# Recognition of a Chitinophaga VCBS repeat protein by a nanobody

An arginine stands on a loop of the VCBS repeat-containing protein from Chitinophaga, offering a binder both a positive charge to pair with and a long side chain to lie against. The site continues across strands bearing histidines, glutamates, threonines and valines, and reaches a helix with two adjacent tyrosines. The starting nanobody meets this surface with all three of its binding loops, CDR1, CDR2 and CDR3.

Target sequence: MASFVLSSAAMAQTVITVNNASARYNAKITAKCESAHFHGEAKIQLLEKERNRAVQTFSSKDFIVQLDSNWKEGDKKAGIADNQQPLVFDDFNFDGEEDVAIRNGNNGSYGGPSYDVYVYNTAKKAFVADKMLTRLASENLGMFETDRFRKQLTVHQKSGCCWHSTITYGLQPGRGLTKVAEVVEEADAGGDMVTVTTSQLVNGKMKKSVQRYKAQEYYKEKEAH

Starting nanobody: QVQLQESGGGSVQAGGSLTLSCAASGYTLIIIYMGWFRQAPGKENEGVAAIDPLTSGITYADSVKGRFTISRDNAKDTVYLRMNSLKPEDTAIYYCASRHLLIGQGRTKDYWGQGTQVTVSS

The predicted pose of the binder on its target:
């Protein structure tokens, strides 16, 4: 069919407000919203709460968010629906400064959420894109988990029904975030046995151990009965 | 389901010692870490000490380094926090916590004890 459609190209931009995006920041997202389930190009502005000052504006090629139920097409302002994480704040590189991950598509494993990750640079007074953290947030099962106390990140992956991995990254002196542990769960073809392979960093070397369980024993807690 | 039971809290004078223990029960095949967190009145929850069974890695908060020692008895799935040279600012409810791999789901879950009070008088 004809690939050119005259749309309301002058459709009003919507300012989507995220109050209390973190302890320090509010966020304003500017996008052309045609429905309450938004996905597409957006500008994301962080504002420091204490002085209500714009800190930085980011771009996302495919920002994804559900607008709150009160939004109607044509409204110039919106909030977001509950139970969403289009922006994730934490100290991802464990330098004591809050960092940000911004939703950018569904490019993760099995079409899961993917994020662009930016770390705060105190010398530049700005958030700077981080390629390694962005890969972790975009090539696995969703956003990685952050443990501020232990200074570790955890990523999860799967392949099919029957293979799962959990990888832990930790700080290593002089090397930054490095893989320090991995647990791989793999059910055999017959479904009778599960092999759990645990790898851990010990004195600079990855040491592996393998345990095998009968699936009936291994999945007891999962079964609830 | 994993259950954590703390014990060993109580009152001591500044400079004294206490040892807390936390026993894990239930299905505990893959423990990512066990440790202690505390919350003083009117303050946020903070990490105190943690031990990672897989790496034997140990983490301490700066405020307790050199005074507190965490250890684990693998045979009993029990973790201990030996607290020496206690100060009034150590007064808090101490919670045992653990993180476990959720079997066959490729994700983890945190479990918490009910807490045990530690009070340090000046």
């Amino acid at each position: 069919m004809a690939s050119f459609v005259l749309s309301s190209a002058a459709m009003a931009q919507t300012v989507i407000t995220v109050n209390n995006a973190s302890a320090r920041y509010n966020a304003k997202i500017t996008a052309k919203c045609e429905s309450a389930h938004f996905h597409g190009e957006a500008k994301i502005q962080l504002l420091e709460k204490e002085r209500n000052r714009a800190v930085q504006t980011f771009s996302s090629k495919d920002f994804i968010v559900q607008l709150d139920s009160n939004w109607k097409e044509g409204d110039k302002k919106a909030g977001i629906a509950d139970n969403q994480q289009p922006l994730v704040f934490d100290d991802f590189n464990f330098d004591g400064e809050e960092d940000v991950a911004i939703r950018n598509g569904n490019n993760g494993s099995y079409g899961g959420p993917s994020y662009d990750v930016y770390v705060y640079n105190t010398a530049k007074k700005a958030f700077v894109a981080d390629k390694m953290l962005t890969r972790l947030a975009s090539e696995n099962l969703g956003m990685f988990e952050t443990d501020r106390f232990r200074k570790q990140l955890t990523v999860h992956q799967k392949s099919g029904c029957c293979w799962h991995s959990t990888i832990t990254y930790g700080l290593q002196p002089g090397r930054g975030l490095t893989k320090v542990a991995e647990v791989v769960e793999e059910a055999d073809a017959g479904g009778d046995m599960v092999t759990v392979t645990t790898s851990q960093l010990v004195n600079g070397k990855m040491k592996k151990s393998v345990q095998r369980y009968k699936a009936q024993e291994y999945y007891k807690e999962k079964e609830a009965h | 389901q994993v259950q954590l039971q703390e014990s060993g809290g109580g009152s001591v004078q500044a400079g004294g010692s206490l040892t807390l223990s936390c026993a894990a029960s239930g299905y505990t095949l893959i423990i990512i870490y066990m440790g202690w967190f505390r919350q003083a009145p009117g303050k946020e929850n903070e990490g105190v000490a943690a031990i990672d069974p897989l790496t034997s890695g140990i983490t301490y908060a700066d405020s307790v380094k050199g005074r507190f020692t965490i250890s684990r008895d693998n045979a009993k799935d029990t973790v201990y926090l030996r607290m020496n040279s206690l100060k009034p600012e150590d007064t808090a409810i101490y919670y045992c916590a653990s993180r476990h791999l959720l079997i066959g789901q490729g994700r983890t879950k945190d479990y918490w004890g009910q807490g045990t009070q530690v009070t340090v008088s000046s």

All structures and binding changes here are predicted and scored by computer, with no laboratory measurement. Each variant is compared with the parent sequence, the best design up to that point. Numbering runs sequentially along each chain and follows no antibody convention.

## 1. Y33Q

The CDR1 mutation Y33Q makes the modelled interaction much weaker. Tyr33 lies against target Arg150, and glutamine keeps that contact, but probably makes a poor substitute for a flat aromatic ring beside the arginine. Elsewhere, binder Tyr27 loses its hold on target Glu217 and Tyr218.

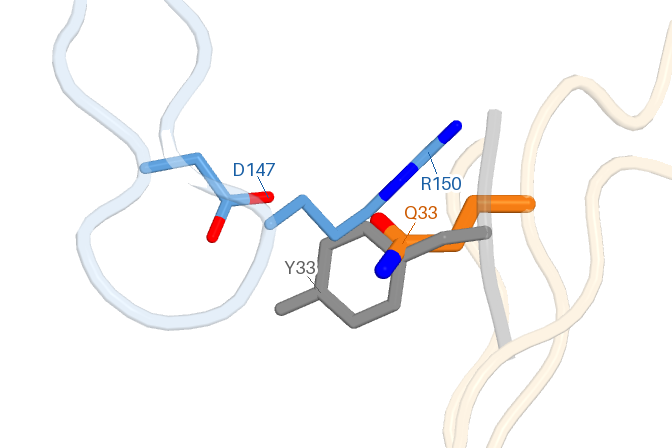
Y33Q beside target Asp147 and Arg150, with the old side chain in gray, the new one in orange and target residues in blue. Dashes in these pictures mark polar contacts in a single prediction; only those that persist from model to model count as bonds in the text.

## 2. A50E+T55N

The CDR2 variant A50E+T55N is inferior by the score. Ala50 rests on target Phe149 and Arg150, and glutamate trades this packing for a salt bridge to Arg150. Thr55 only grazes target Gln200, whereas Asn55 hydrogen-bonds to Thr198 and the Ser209 backbone and touches Lys207 and Lys208. The nanobody shifts, and its new polar contacts apparently fail to make up for the arrangement lost. Neither mutation can be blamed individually.

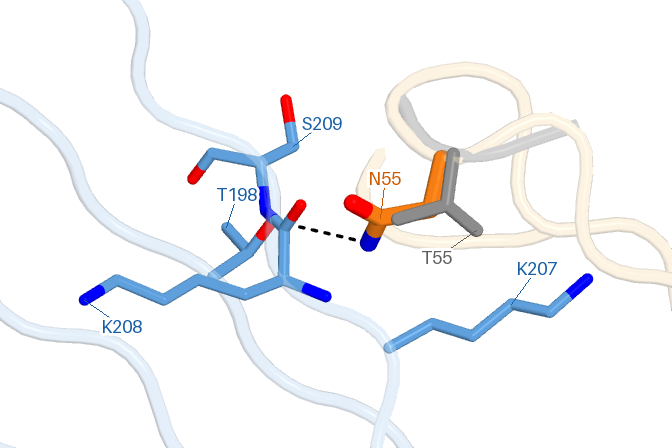
T55N near target Thr198, Lys207, Lys208 and Ser209, with the old binder superimposed on the new pose.

## 3. L101G

With L101G in CDR3, the nanobody is predicted to bind more weakly. Leu101 leans on target Glu185, while glycine makes no lasting contact, and the pose changes. Removing the side chain probably costs packing and also loosens the loop.

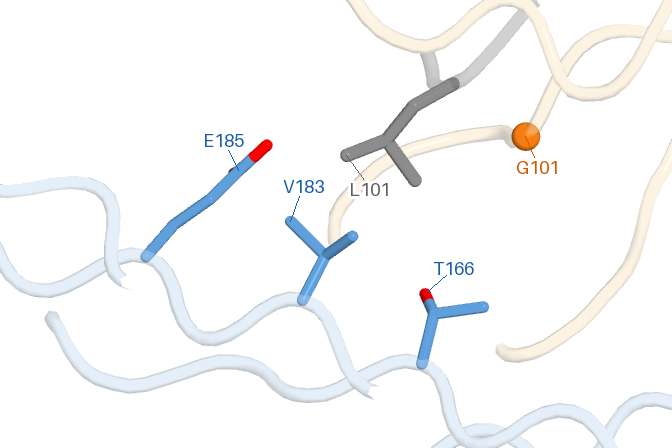
L101G with target Thr166, Val183 and Glu185.

## 4. L101G+G104L

L101G+G104L is far inferior to the parent sequence by the score. Position 101 again loses its contact. In addition, the backbone hydrogen bonds from Gly104 to target His164 and Glu185 disappear, leaving Leu104 just brushing His164 in a shifted pose. The penalty exceeds that of L101G alone, which suggests that leucine adds a cost in this setting, perhaps through those lost bonds.

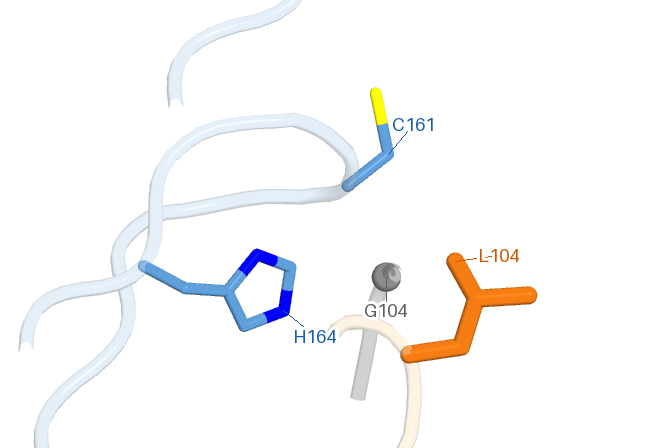
G104L near target Cys161 and His164, with the old binder superimposed on the new pose.

## 5. G106L

The modelled interaction gets weaker with G106L. In CDR3, the Gly106 backbone hydrogen-bonds to target His156; leucine instead contacts Leu141, Lys158 and His164. The nanobody moves, and its Gly104 loses the bond to target His164. The larger side chain seems to find its partners at the expense of the loop's overall fit.

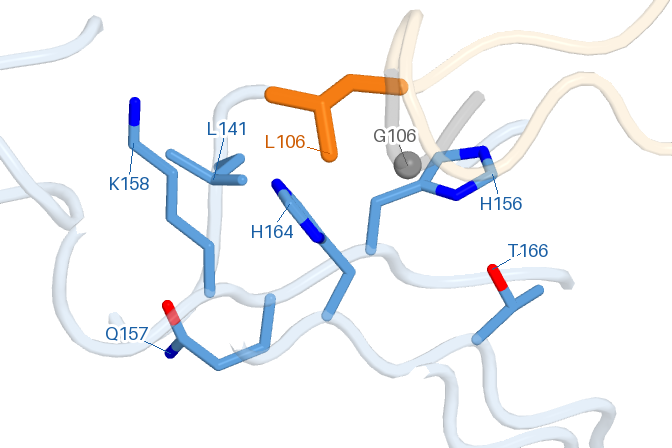
G106L among target Leu141, His156, Lys158 and His164.

## 6. R107T

R107T leaves predicted binding essentially unchanged and is not carried forward. Arginine and threonine both make only glancing contact with target His156. This CDR3 side chain appears peripheral, so its length and charge count for little.

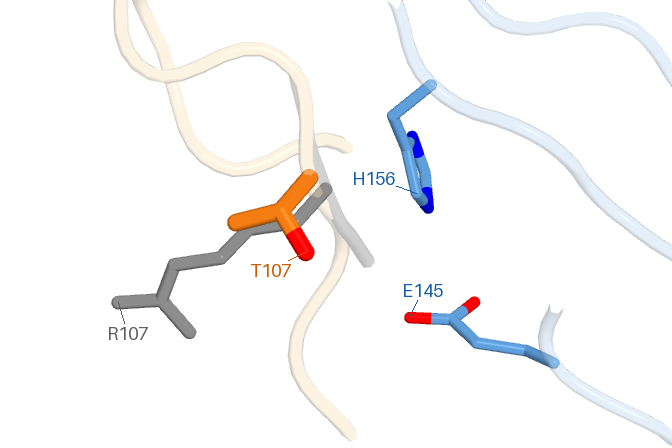
R107T near target Glu145 and His156.

## 7. Y27F

By the score, Y27F is about level with the parent sequence, which is retained. Tyr27 in CDR1 hydrogen-bonds to the backbone of target Glu217 and Tyr218 and lies against Tyr218 and Glu221. Phenylalanine, lacking the hydroxyl, settles on Lys220 instead. The tyrosine's contacts therefore look dispensable, and their loss is unlikely to explain the earlier setbacks.

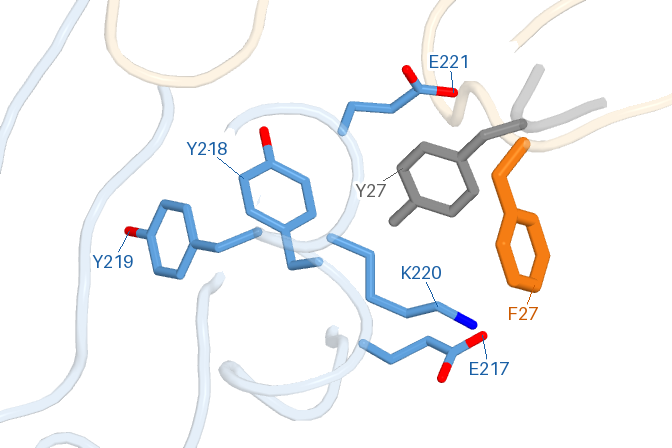
Y27F beside the target segment from Glu217 to Glu221.

## 8. R99D

The CDR3 charge reversal R99D is predicted to bind much more weakly. Binder Arg99 sits close to target Arg150, so an acid might be expected to turn repulsion into attraction. However, the variant cannot be placed reliably on the target, leaving no contacts to explain the result.

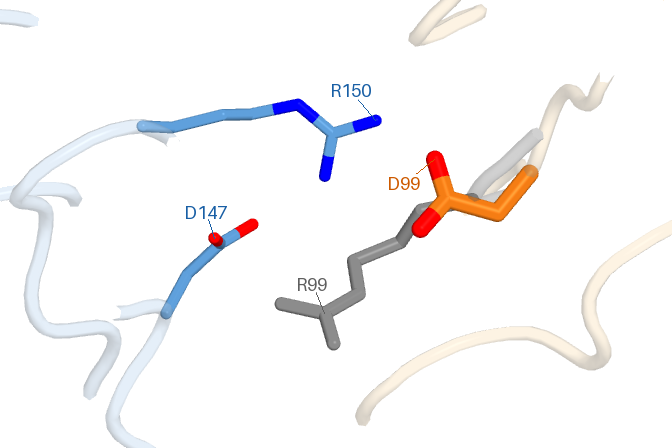
R99D with target Asp147 and Arg150.

## 9. T59D+G106A

Together, T59D+G106A weaken the modelled interaction. In CDR2, Asp59 preserves the threonine's contact with target Phe149 and adds a salt bridge to Arg150. Ala106 keeps the backbone bond to target His156 and also packs against it. Binder Ala50 loses its contact with Arg150, but the contacts otherwise look favorable and do not clearly explain the decline or identify the mutation responsible.

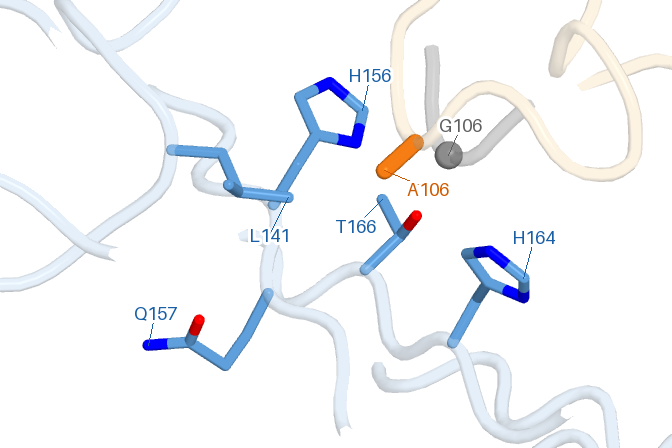
G106A among target Leu141, His156, Gln157, His164 and Thr166.

## 10. Y27P

Y27P makes no appreciable difference to predicted binding, and the parent sequence stands. Proline retains the contact with target Glu221 but gives up the packing on Tyr218 and the hydrogen bonds to the helix backbone. Position 27 apparently needs its aromatic ring no more than its hydroxyl.

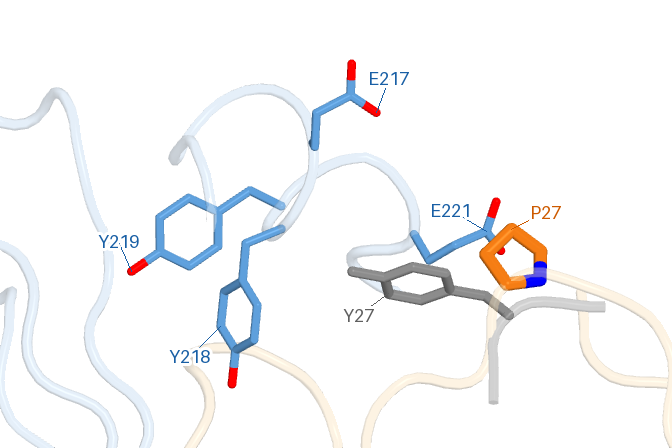
Y27P beside target Glu217, Tyr218, Tyr219 and Glu221.

## 11. R99K

The R99K variant is predicted to bind more tightly and becomes the parent sequence. Where Arg99 holds its charge close to target Arg150, lysine scarcely meets that residue. CDR2 also gains contacts: Asp52 hydrogen-bonds to target Gln152, the Pro53 backbone bonds to Gln200, and Leu54 reaches Val183. Eased repulsion is a plausible cause, though the aspartate result suggests that a long or positive side chain is still useful here.

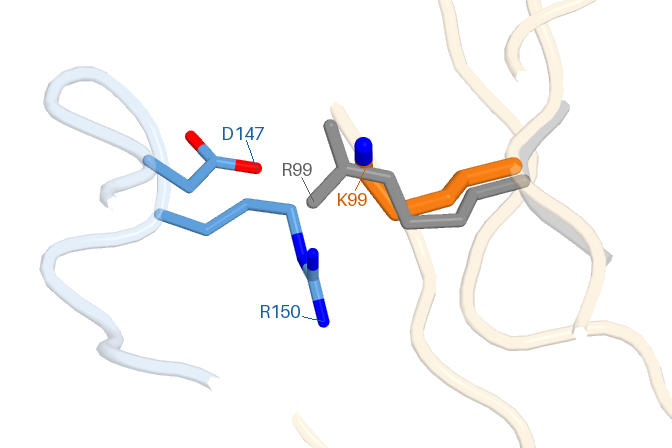
R99K with target Asp147 and Arg150.

## 12. Y33R

On the new parent sequence, Y33R is far inferior by the score. Arginine keeps the tyrosine's packing on target Arg150, and adds a salt bridge to Asp147 and a hydrogen bond to Gln152. It also brings a positive charge next to Arg150. Repulsion may contribute, but neutral glutamine fares badly too, pointing to the missing aromatic ring as a shared cause.

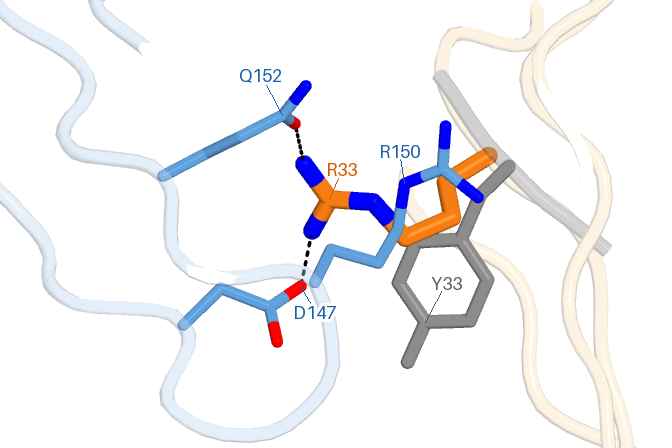
Y33R among target Asp147, Arg150 and Gln152.

## 13. R107K

The modelled interaction holds steady with R107K, which is not adopted. Arg107 skims target Glu145 and His156, and lysine skims only His156. As with threonine, little contact appears to be at stake.

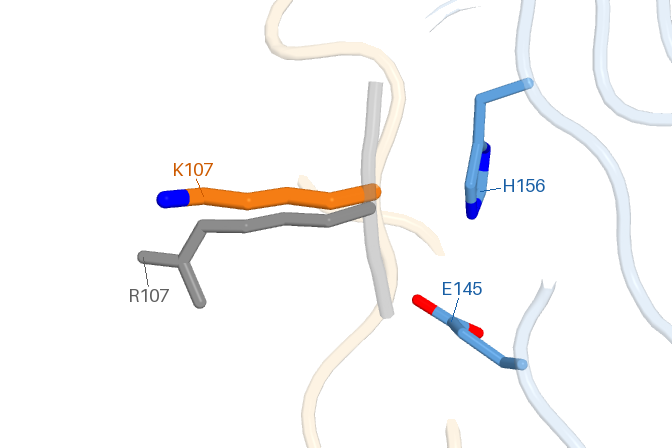
R107K near target Glu145 and His156.

## 14. I32R+T108A

Predicted binding is much weaker for I32R+T108A. Ile32 in CDR1 hardly contacts target Arg150. Its replacement hydrogen-bonds to target Thr168 and, through its own backbone, to Arg150, but places like charges together. In CDR3, alanine removes the hydrogen bond from Thr108 to target Glu145. The CDR2 hydrogen bonds gained with Lys99 also vanish. Either mutation, or both, could account for the loss.

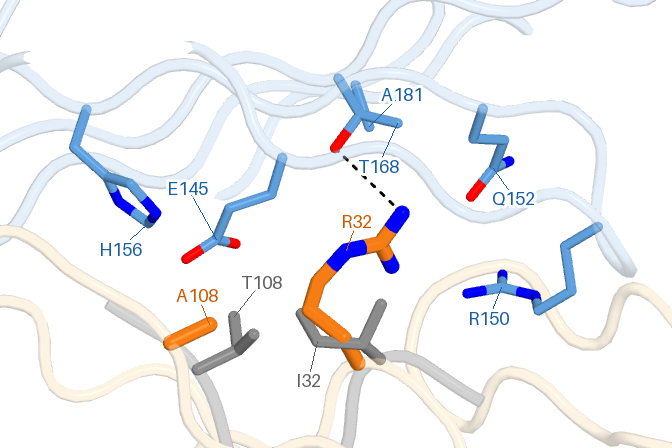
I32R+T108A with target Glu145, Arg150, Gln152, His156 and Thr168.

## 15. I103P

I103P is superior by the score and joins R99K in the parent sequence. Isoleucine and proline both nestle against target Tyr218 and Tyr219, so the contacts alone do not explain the gain. Proline often sits well on aromatic rings, and its restricted backbone may help hold CDR3 in the bound shape.

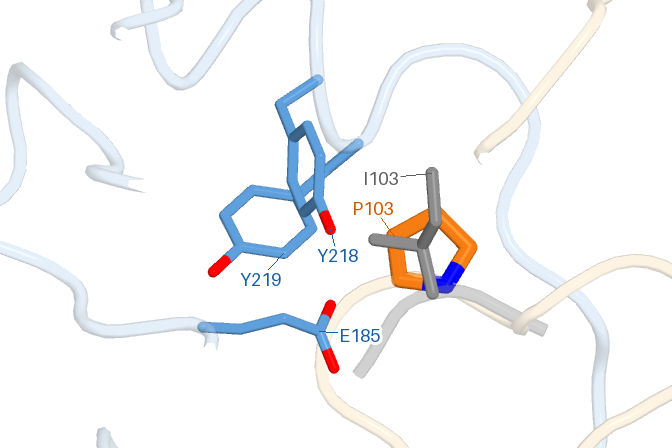
I103P with target Glu185, Tyr218 and Tyr219.

## 16. Y33F+G104L

Y33F+G104L is predicted to bind about as tightly as the parent sequence, and neither mutation is kept. Phe33 preserves the packing on target Arg150, consistent with the ring being what matters. This time Leu104 retains the backbone bonds to target His164 and Glu185, while packing against both and against Cys162, Val194 and Tyr219. Binder Pro53 and Gly106 lose their backbone bonds to the target. Tolerance of leucine may depend on the surrounding loop, here containing Leu101 and Pro103, although the two mutations could also offset each other.

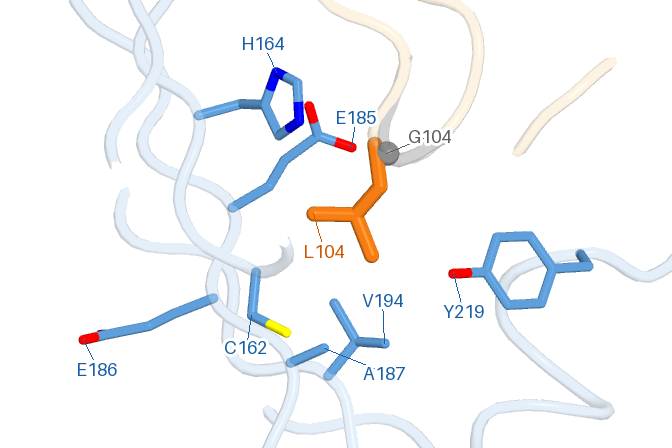
G104L among target Cys162, His164, Glu185, Val194 and Tyr219.

## 17. I30L+L101I

The modelled interaction gets stronger with I30L+L101I, and both mutations are kept. In CDR1, Ile30 only brushes target Val183, Val196 and Tyr218, whereas Leu30 packs against Tyr218. Ile101 stays on target Thr166 and Val183 but leaves Glu185, and binder Gly106 loses its bond to His156. Both exchanges alter branching while preserving size and hydrophobicity, so improved shape fit is a reasonable inference, though their contributions cannot be separated.

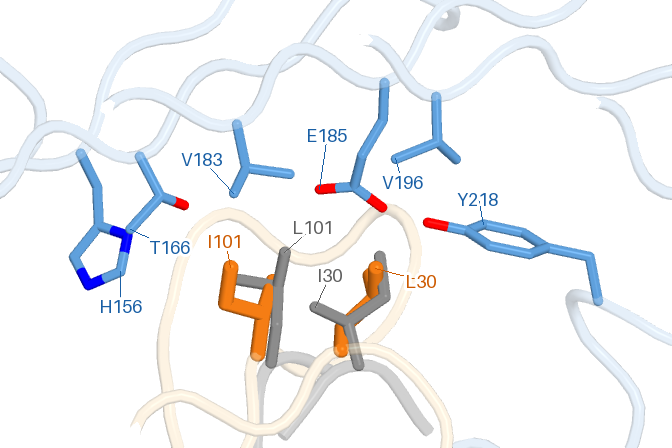
I30L+L101I with target Thr166, Val183, Glu185, Val196 and Tyr218.

## The resulting design and the preferences of the site

The best design carries I30L+R99K+L101I+I103P. It is predicted to bind far more tightly than the starting nanobody, and its interface is modelled with confidence.

Final nanobody: QVQLQESGGGSVQAGGSLTLSCAASGYTLLIIYMGWFRQAPGKENEGVAAIDPLTSGITYADSVKGRFTISRDNAKDTVYLRMNSLKPEDTAIYYCASKHILPGQGRTKDYWGQGTQVTVSS

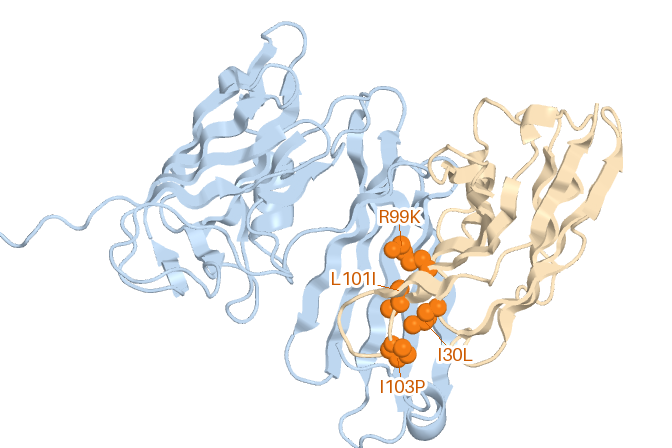
The final complex, with the target in pale blue, the nanobody in pale orange and side chains that differ from the start as orange spheres.

Around target Arg150 and Phe149, the predictions favor an aromatic ring at binder position 33 and lysine at 99. Binder Asp52, never varied, supplies the salt bridge, while Ala50 and Thr59 provide compact packing. Variants that add acids at 50, 59 or 99, or arginines at 32 or 33, are all inferior by the score, although those at 32, 50 and 59 carry a second mutation.

Across the strands and helix, the predictions favor closely fitted nonpolar side chains: Leu30 on target Tyr218, Pro103 on Tyr218 and Tyr219, and Ile101 on Thr166 and Val183. The preferred CDR3 keeps its backbone bonds from position 104 to target His164 and Glu185, along with glycine at 106 and the Thr108 bond to target Glu145. Binder positions 27 and 107 accept the replacements tried. The changes to avoid, by these predictions, are stripping the side chain from 101, adding bulk at 106 and crowding target Arg150 with further charges, even when they bring new contacts.